# Side-chain swaps in a minibinder for biotin carboxyl carrier protein

The target is the biotin carboxyl carrier protein of acetyl-CoA carboxylase from Fusobacteriaceae: MKIDIKTIKELSENIEKYGLEEITLESEGTKISLKKEVEKTIPTEIMVEPRVATKTSKKTTKTKAVETKEKNYNSIKSPMVGTYYGAASPDKDAFVKEGQIVEVGDILCIVEAMKLMNEVKADSRYRIVKSLLTDGRSVTKGCDLFLVEEV

The starting binder has 70 residues in three helices: SSPADRRVIRLLRELIRALKRAKSVRDAKWIVRYGGMRIRRAVREAGYRSRARRRALRILEFIERFILDN

Computed backbone of the complex, before any changes:
Amino acid sequence: MKIDIKTIKELSENIEKYGLEEITLESEGTKISLKKEVEKTIPTEIMVEPRVATKTSKKTTKTKAVETKEKNYNSIKSPMVGTYYGAASPDKDAFVKEGQIVEVGDILCIVEAMKLMNEVKADSRYRIVKSLLTDGRSVTKGCDLFLVEEV
Amino acid sequence: SSPADRRVIRLLRELIRALKRAKSVRDAKWIVRYGGMRIRRAVREAGYRSRARRRALRILEFIERFILDN
Repeated sequence: MKIDIKTIKELSENIEKYGLEEITLESEGTKISLKKEVEKTIPTEIMVEPRVATKTSKKTTKTKAVETKEKNYNSIKSPMVGTYYGAASPDKDAFVKEGQIVEVGDILCIVEAMKLMNEVKADSRYRIVKSLLTDGRSVTKGCDLFLVEEV
Repeated sequence: SSPADRRVIRLLRELIRALKRAKSVRDAKWIVRYGGMRIRRAVREAGYRSRARRRALRILEFIERFILDN
């Protein structure tokens, strides 16, 4: 009916206490015969995965940090309209920090669109110069997420 | 249990622990959407023959319906 934080916490505690312990016991070998079984699995056709759309906007630069203005760095841009998240969950550290070197395929952030989470990944080796957004901020297609320099 | 079973169970456990600490419904939805995606990916990569992985998916589906549909 109506969902609030108290109800979410109660649900989470009940599942942790009863559901996870049962799963753990079923997975630990010889005690499986003593457990109740969960029947039927259907989720294969229902799983929707959006394409990972990694887009690097190339801009001509003066190489090093010469002109100082916003054109000194390449940027990582959002592939779509959505909501920015810099971490896997609210209580975890960001995927990347300013100054960090990232490799091809490293997750930089998430853009949530239409209930789907889209991982934005590095398409080259970069140093993260600046992280431009905070969690929960709206983004548009093509807006800058990070300033980077290729390394 | 298999390494794939343990990974899926760990991801589900992490999701549920994060939900216990969520400070808003919006944070809870963030946790479930991304954590759910990771769990579904892990199960798809390892296959659906494990009863433990299928049970983890059913628990996840219940959480998703409770939090995302309301």

The site includes a helical stretch of the target (Ile8, Leu11, Ile15) and a patch of strands and loops (Tyr85, Ala87 to Pro90, Ile110, Met117), flanked by Glu112 and Glu119. Initially, binder helices 1 and 3 meet the helical stretch, while helix 2 covers the patch.

All structures and binding outcomes here come from computation, with nothing measured. Each design makes swaps in the template, the best binder so far, and is compared with it.

## W30Y + F66Y

Predicted affinity decreases sharply. Binder Trp30 lies against target Tyr85, Ala87, Ser89, Pro90 and Asp135, and hydrogen-bonds to the Ala87 backbone. Tyrosine keeps that bond but trades packing on Ala87 and Asp135 for Ala88 and Met117. On helix 3, Tyr66 loses target Ile3. Either swap could be responsible.

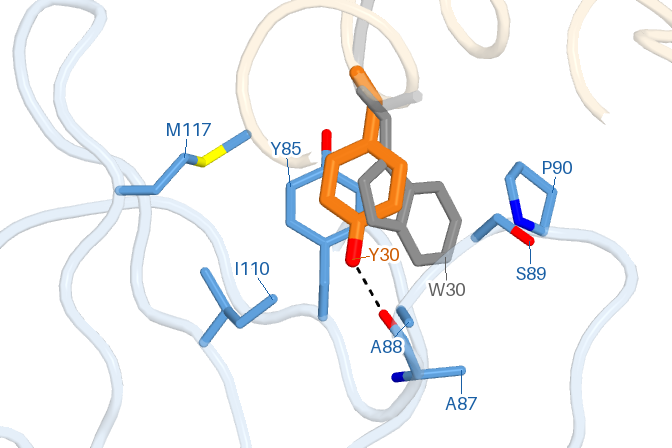
W30Y near target Tyr85, Pro90 and Met117, with the old side chain gray, the new one orange and target residues blue. Each close-up shows one of several predicted models, with close polar atoms joined by dashes; the description keeps to bonds found in a majority of the models.

## W30Y + Y48R

This design also scores far below the template. Binder Tyr30 retains the hydrogen bond but packs only against target Tyr85 and Met117. Loop position 48 has no stable contact before or after, so the smaller ring at 30 is the likelier cause.

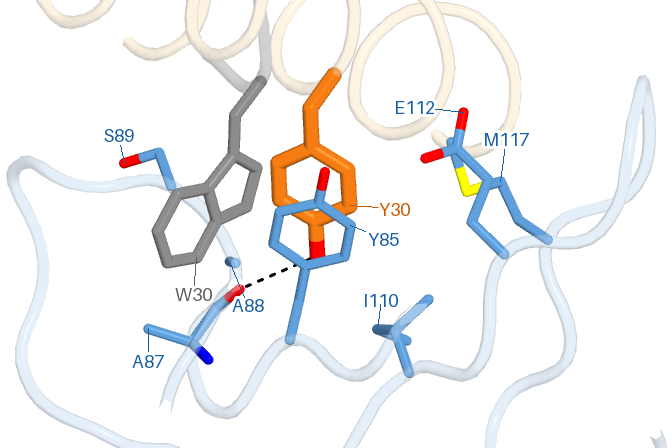
W30Y beside target Tyr85, Ala87 and Met117.

## R21N + V25I + W30Y

The modelled interaction gets weaker. Binder Asn21 gives up arginine's salt bridge to target Asp91, while the larger Ile25 adds target Ile5. Tyr30 again packs only on target Tyr85 and Met117. Every design with this tyrosine falls short, suggesting that the patch suits tryptophan's broader surface.

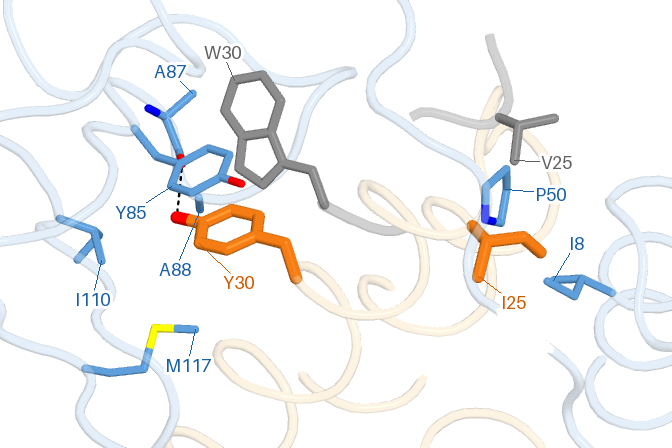
W30Y and V25I with target Ile8, Tyr85 and Met117.

## I31Y + R33F + R41Q

This design underperforms heavily in silico and cannot be placed reliably on the target. In the template, binder Arg33 and Arg41 pair with target Glu112 and Glu119, and Ile31 rests on target Pro90. Losing both charges while enlarging residue 31 plausibly unsettles helix 2.

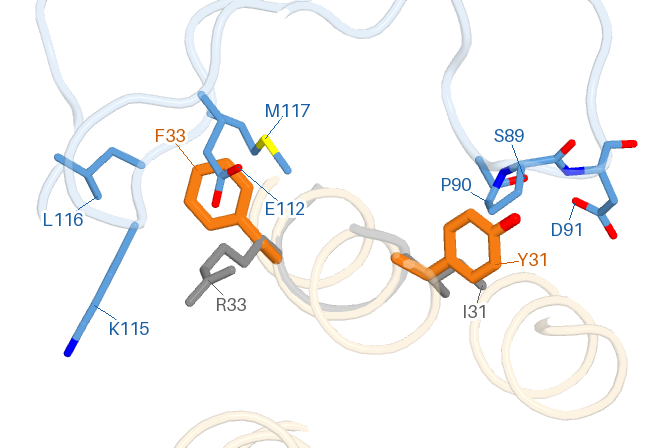
R33F and I31Y, overlaid on the earlier pose, near target Pro90, Glu112 and Met117.

## A28E + E61S

Predicted affinity increases, and this design becomes the template. Binder Ala28 touches target Ile8, whereas Glu28 has no lasting partner, and position 61 has none in either form. The binder shifts, losing its Ser1 contacts with target Ser27 and its Leu12 contact with target Leu20. These losses do not explain the gain.

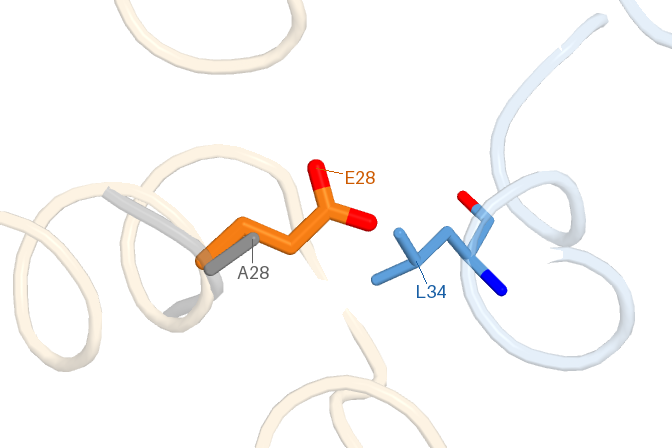
A28E near target Leu34, with the old binder overlaid on the new pose.

## R13T + W30F + Y34H

The modelled interaction gets much weaker, with no trustworthy pose. Binder Arg13 has no firm contact to lose, but Tyr34 packs against target Ala88, Phe95, Ile110, Met117 and Glu119, also hydrogen-bonding to Glu119. Histidine is shorter, and phenylalanine at 30 lacks tryptophan's hydrogen-bond donor, so both aromatic anchors probably suffer.

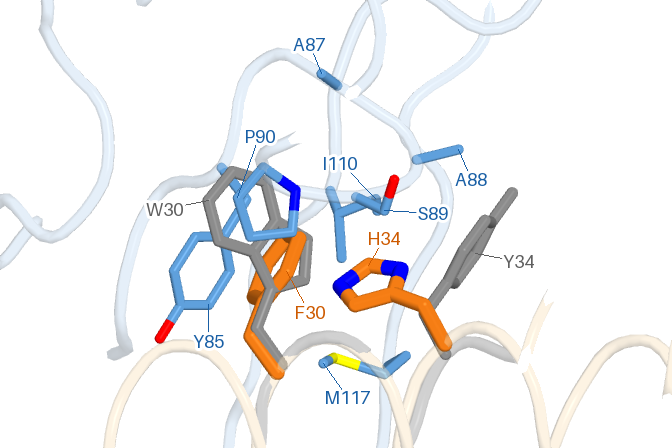
W30F and Y34H, overlaid on the earlier pose, by target Tyr85, Pro90 and Ile110.

## D27Q + I31V + F66R

This design outperforms the template in silico and replaces it. Binder Gln27 and Val31 both keep their predecessors' contact with target Pro90, while Arg66 gives up phenylalanine's packing on target Leu11. The pose shifts. A neutral residue and a smaller one may fit better around the proline, but no swap is tested alone.

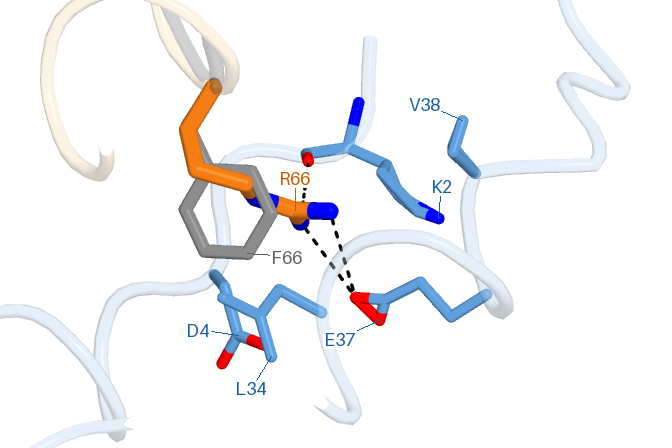
F66R near target Lys2, Asp4 and Glu37, with the old binder overlaid on the new pose.

## R33E + I63L

Predicted affinity decreases. Binder Glu33 still packs on target Lys115 and Met117, but the salt bridge to target Glu112 becomes a meeting of like charges. That repulsion probably outweighs Leu63's firmer contact with target Leu11. As the pose shifts, binder Trp30 also loses target Met117.

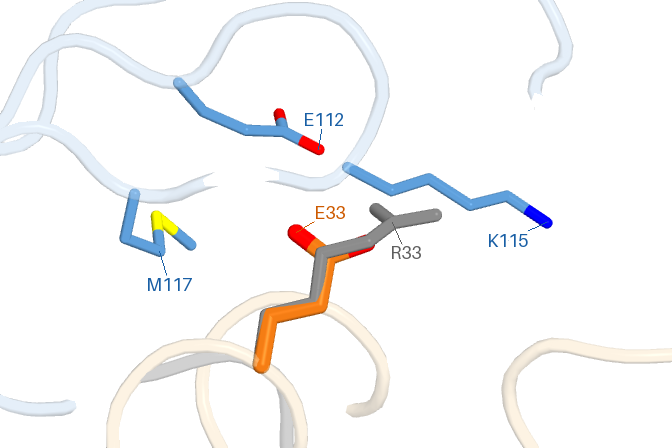
R33E among target Glu112, Lys115 and Met117, with the old binder overlaid on the new pose.

## R13Q + E14P + E28G

The design scores well below the template and adopts a different pose. Only glancing contacts disappear at these positions: binder Arg13 with target Leu20, Glu14 with target Lys92, and Glu28 with target Met1 and Ile3. Proline and glycine both destabilize helices, so the cost may lie in the binder's fold.

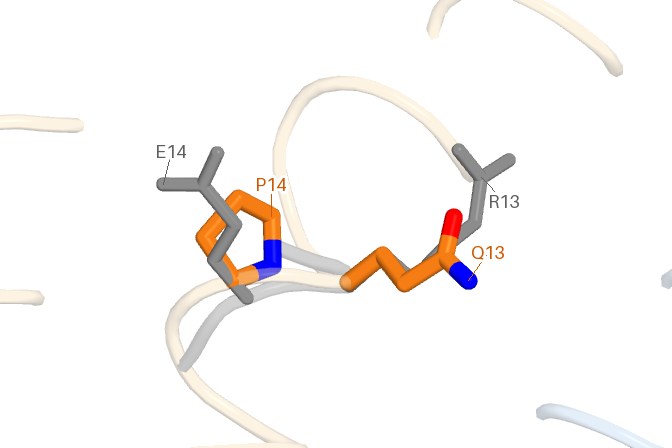
R13Q and E14P, with the old binder overlaid on the new pose and no target residue close enough to draw.

## L19H + V31L + R41H

The modelled interaction gets far weaker, and the binder's placement becomes uncertain. Histidine at 41 is shorter than arginine and mostly neutral, a poor salt-bridge partner for target Glu119. Leucine reshapes the side chain facing target Pro90, and His19 replaces a leucine with no regular target contact. Their effects cannot be separated.

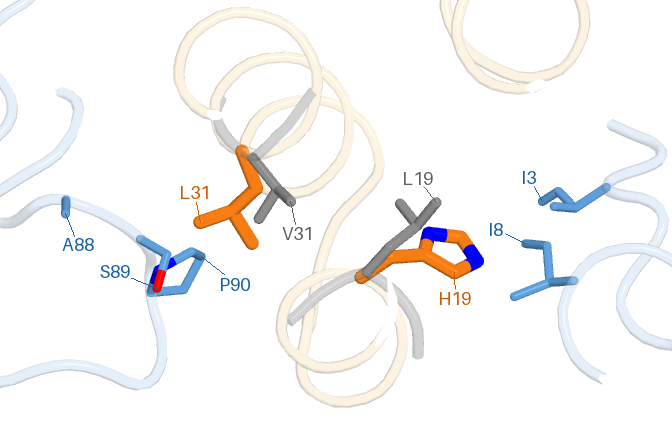
L19H and V31L, overlaid on the earlier pose, near target Ile3, Ile8 and Pro90.

## A18R + Y34K

Predicted affinity decreases steeply, leaving no dependable pose. Lysine at binder position 34 could pair with target Glu119, but offers no ring for target Phe95, Ile110 and Met117. Arginine also adds bulk where binder Ala18 only brushes target Ser89 and Asp91.

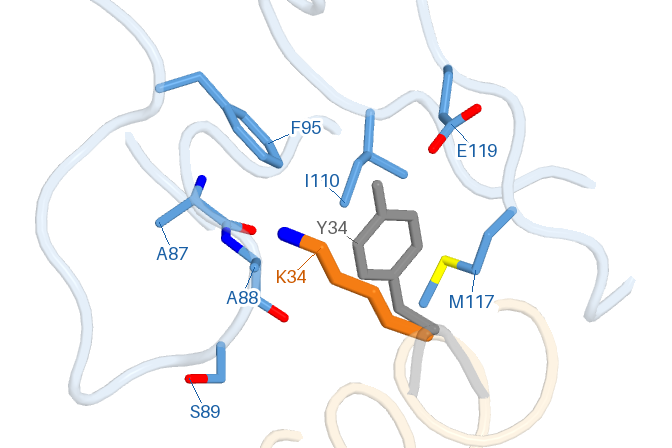
Y34K, overlaid on the earlier pose, beside target Phe95, Ile110 and Glu119.

## R55Q + R66N

Predicted affinity is essentially unchanged, and the template stays. The pose shifts, binder Gln55 loses arginine's packing on target Tyr18, and Asn66 grazes target Ile3. Neither arginine on helix 3 appears essential.

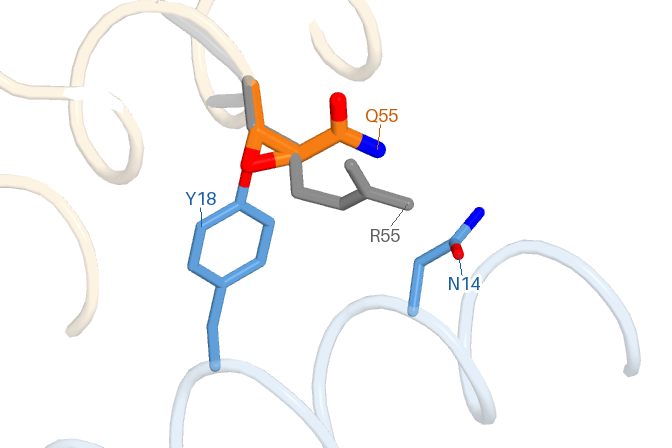
R55Q near target Asn14 and Tyr18, with the old binder overlaid on the new pose.

## L12P + R65I + R66D

This design underperforms by a wide margin in silico and sits in a different pose. None of these binder positions holds a stable target contact before or after. Proline within helix 1 removes a backbone hydrogen-bond donor and is a likely culprit, though the lost positive charges may contribute.

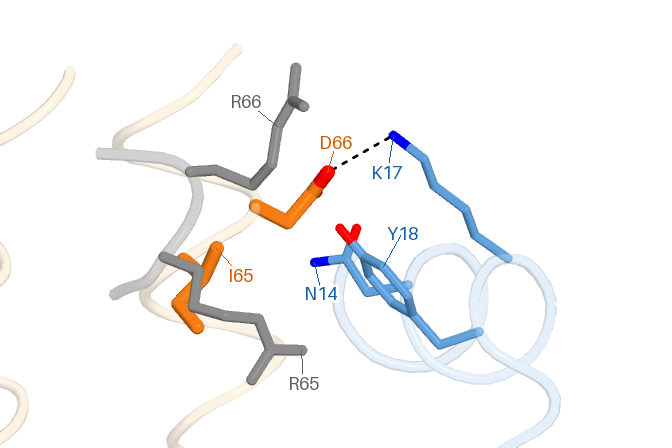
R66D and R65I near target Asn14, Lys17 and Tyr18, with the old binder overlaid on the new pose.

## R51Y + D69N

The design scores level with the template, which is retained. Despite a shift in pose, binder position 51 still has no steady partner, and Asn69 only skims target Lys2. Both seem peripheral.

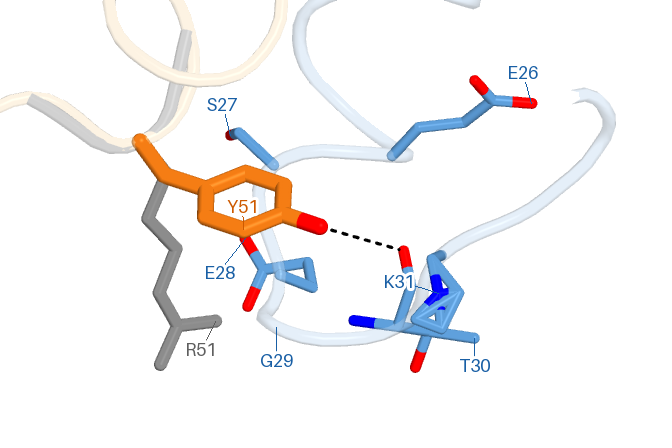
R51Y near target Glu26 to Lys31, with the old binder overlaid on the new pose.

## R41M + F62W

The modelled interaction gets weaker. In a shifted pose, binder Trp62 keeps target Leu11 and adds Thr7, Glu10 and Asn14, while Met41 loses the salt bridge to target Glu119. Extra packing on mostly polar residues apparently does not repay the lost charge pair, although the tryptophan could itself be unfavorable.

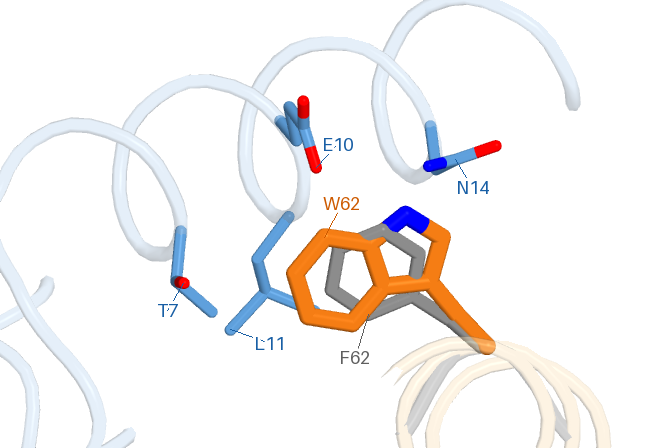
F62W against target Thr7, Glu10, Leu11 and Asn14, with the old binder overlaid on the new pose.

## I16Y + W30V + Y34V

Predicted affinity decreases greatly, and no reliable pose emerges. Valines at binder positions 30 and 34 can reproduce neither the broad ring packing nor the hydrogen bonds to target Ala87 and Glu119. This probably dominates, though tyrosine also adds bulk where binder Ile16 meets target Ile15.

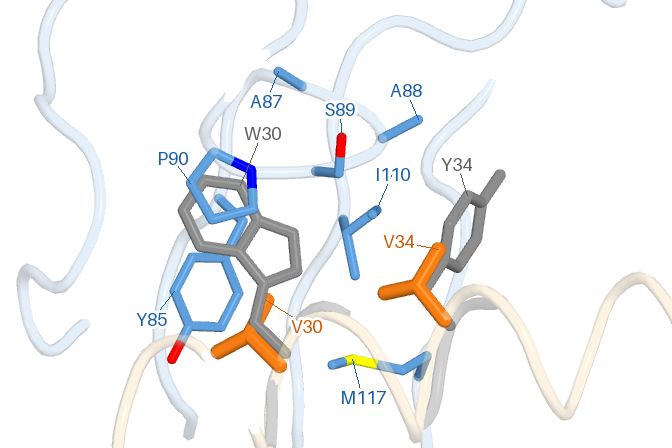
W30V and Y34V, overlaid on the earlier pose, by target Tyr85, Pro90 and Met117.

## The resulting binder

The best design carries D27Q + A28E + I31V + E61S + F66R. It scores far above the starting binder, with a confidently predicted interface.

Its sequence is: SSPADRRVIRLLRELIRALKRAKSVRQEKWVVRYGGMRIRRAVREAGYRSRARRRALRILSFIERRILDN

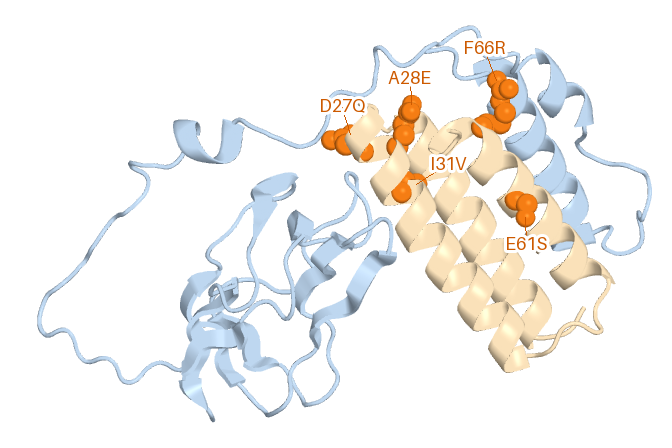
The final complex, with the target pale blue, the binder pale orange and side chains that differ from the start as orange spheres.

## What this target wants

The predictions favor an interface built on binder helix 2. Trp30 spreads across the target from Tyr85 to Pro90 and bonds to the Ala87 backbone. Tyr34 covers target Phe95, Ile110 and Met117 and bonds to Glu119. Arg33 and Arg41 supply long, positive side chains for target Glu112 and Glu119. Every design replacing one of these four scores lower, though always alongside other swaps.

Around this core, the best model places binder Gln27 and Val31 on target Pro90, and Met37 on target Met117. Hydrophobic Ile16, Ile59 and Phe62 cover target Ile15 and Leu11, while binder positions 51, 55, 66 and 69 appear tolerant. The predictions argue against smaller side chains at binder positions 30 and 34, losing the positive charge at 33 or 41, and proline within helix 1.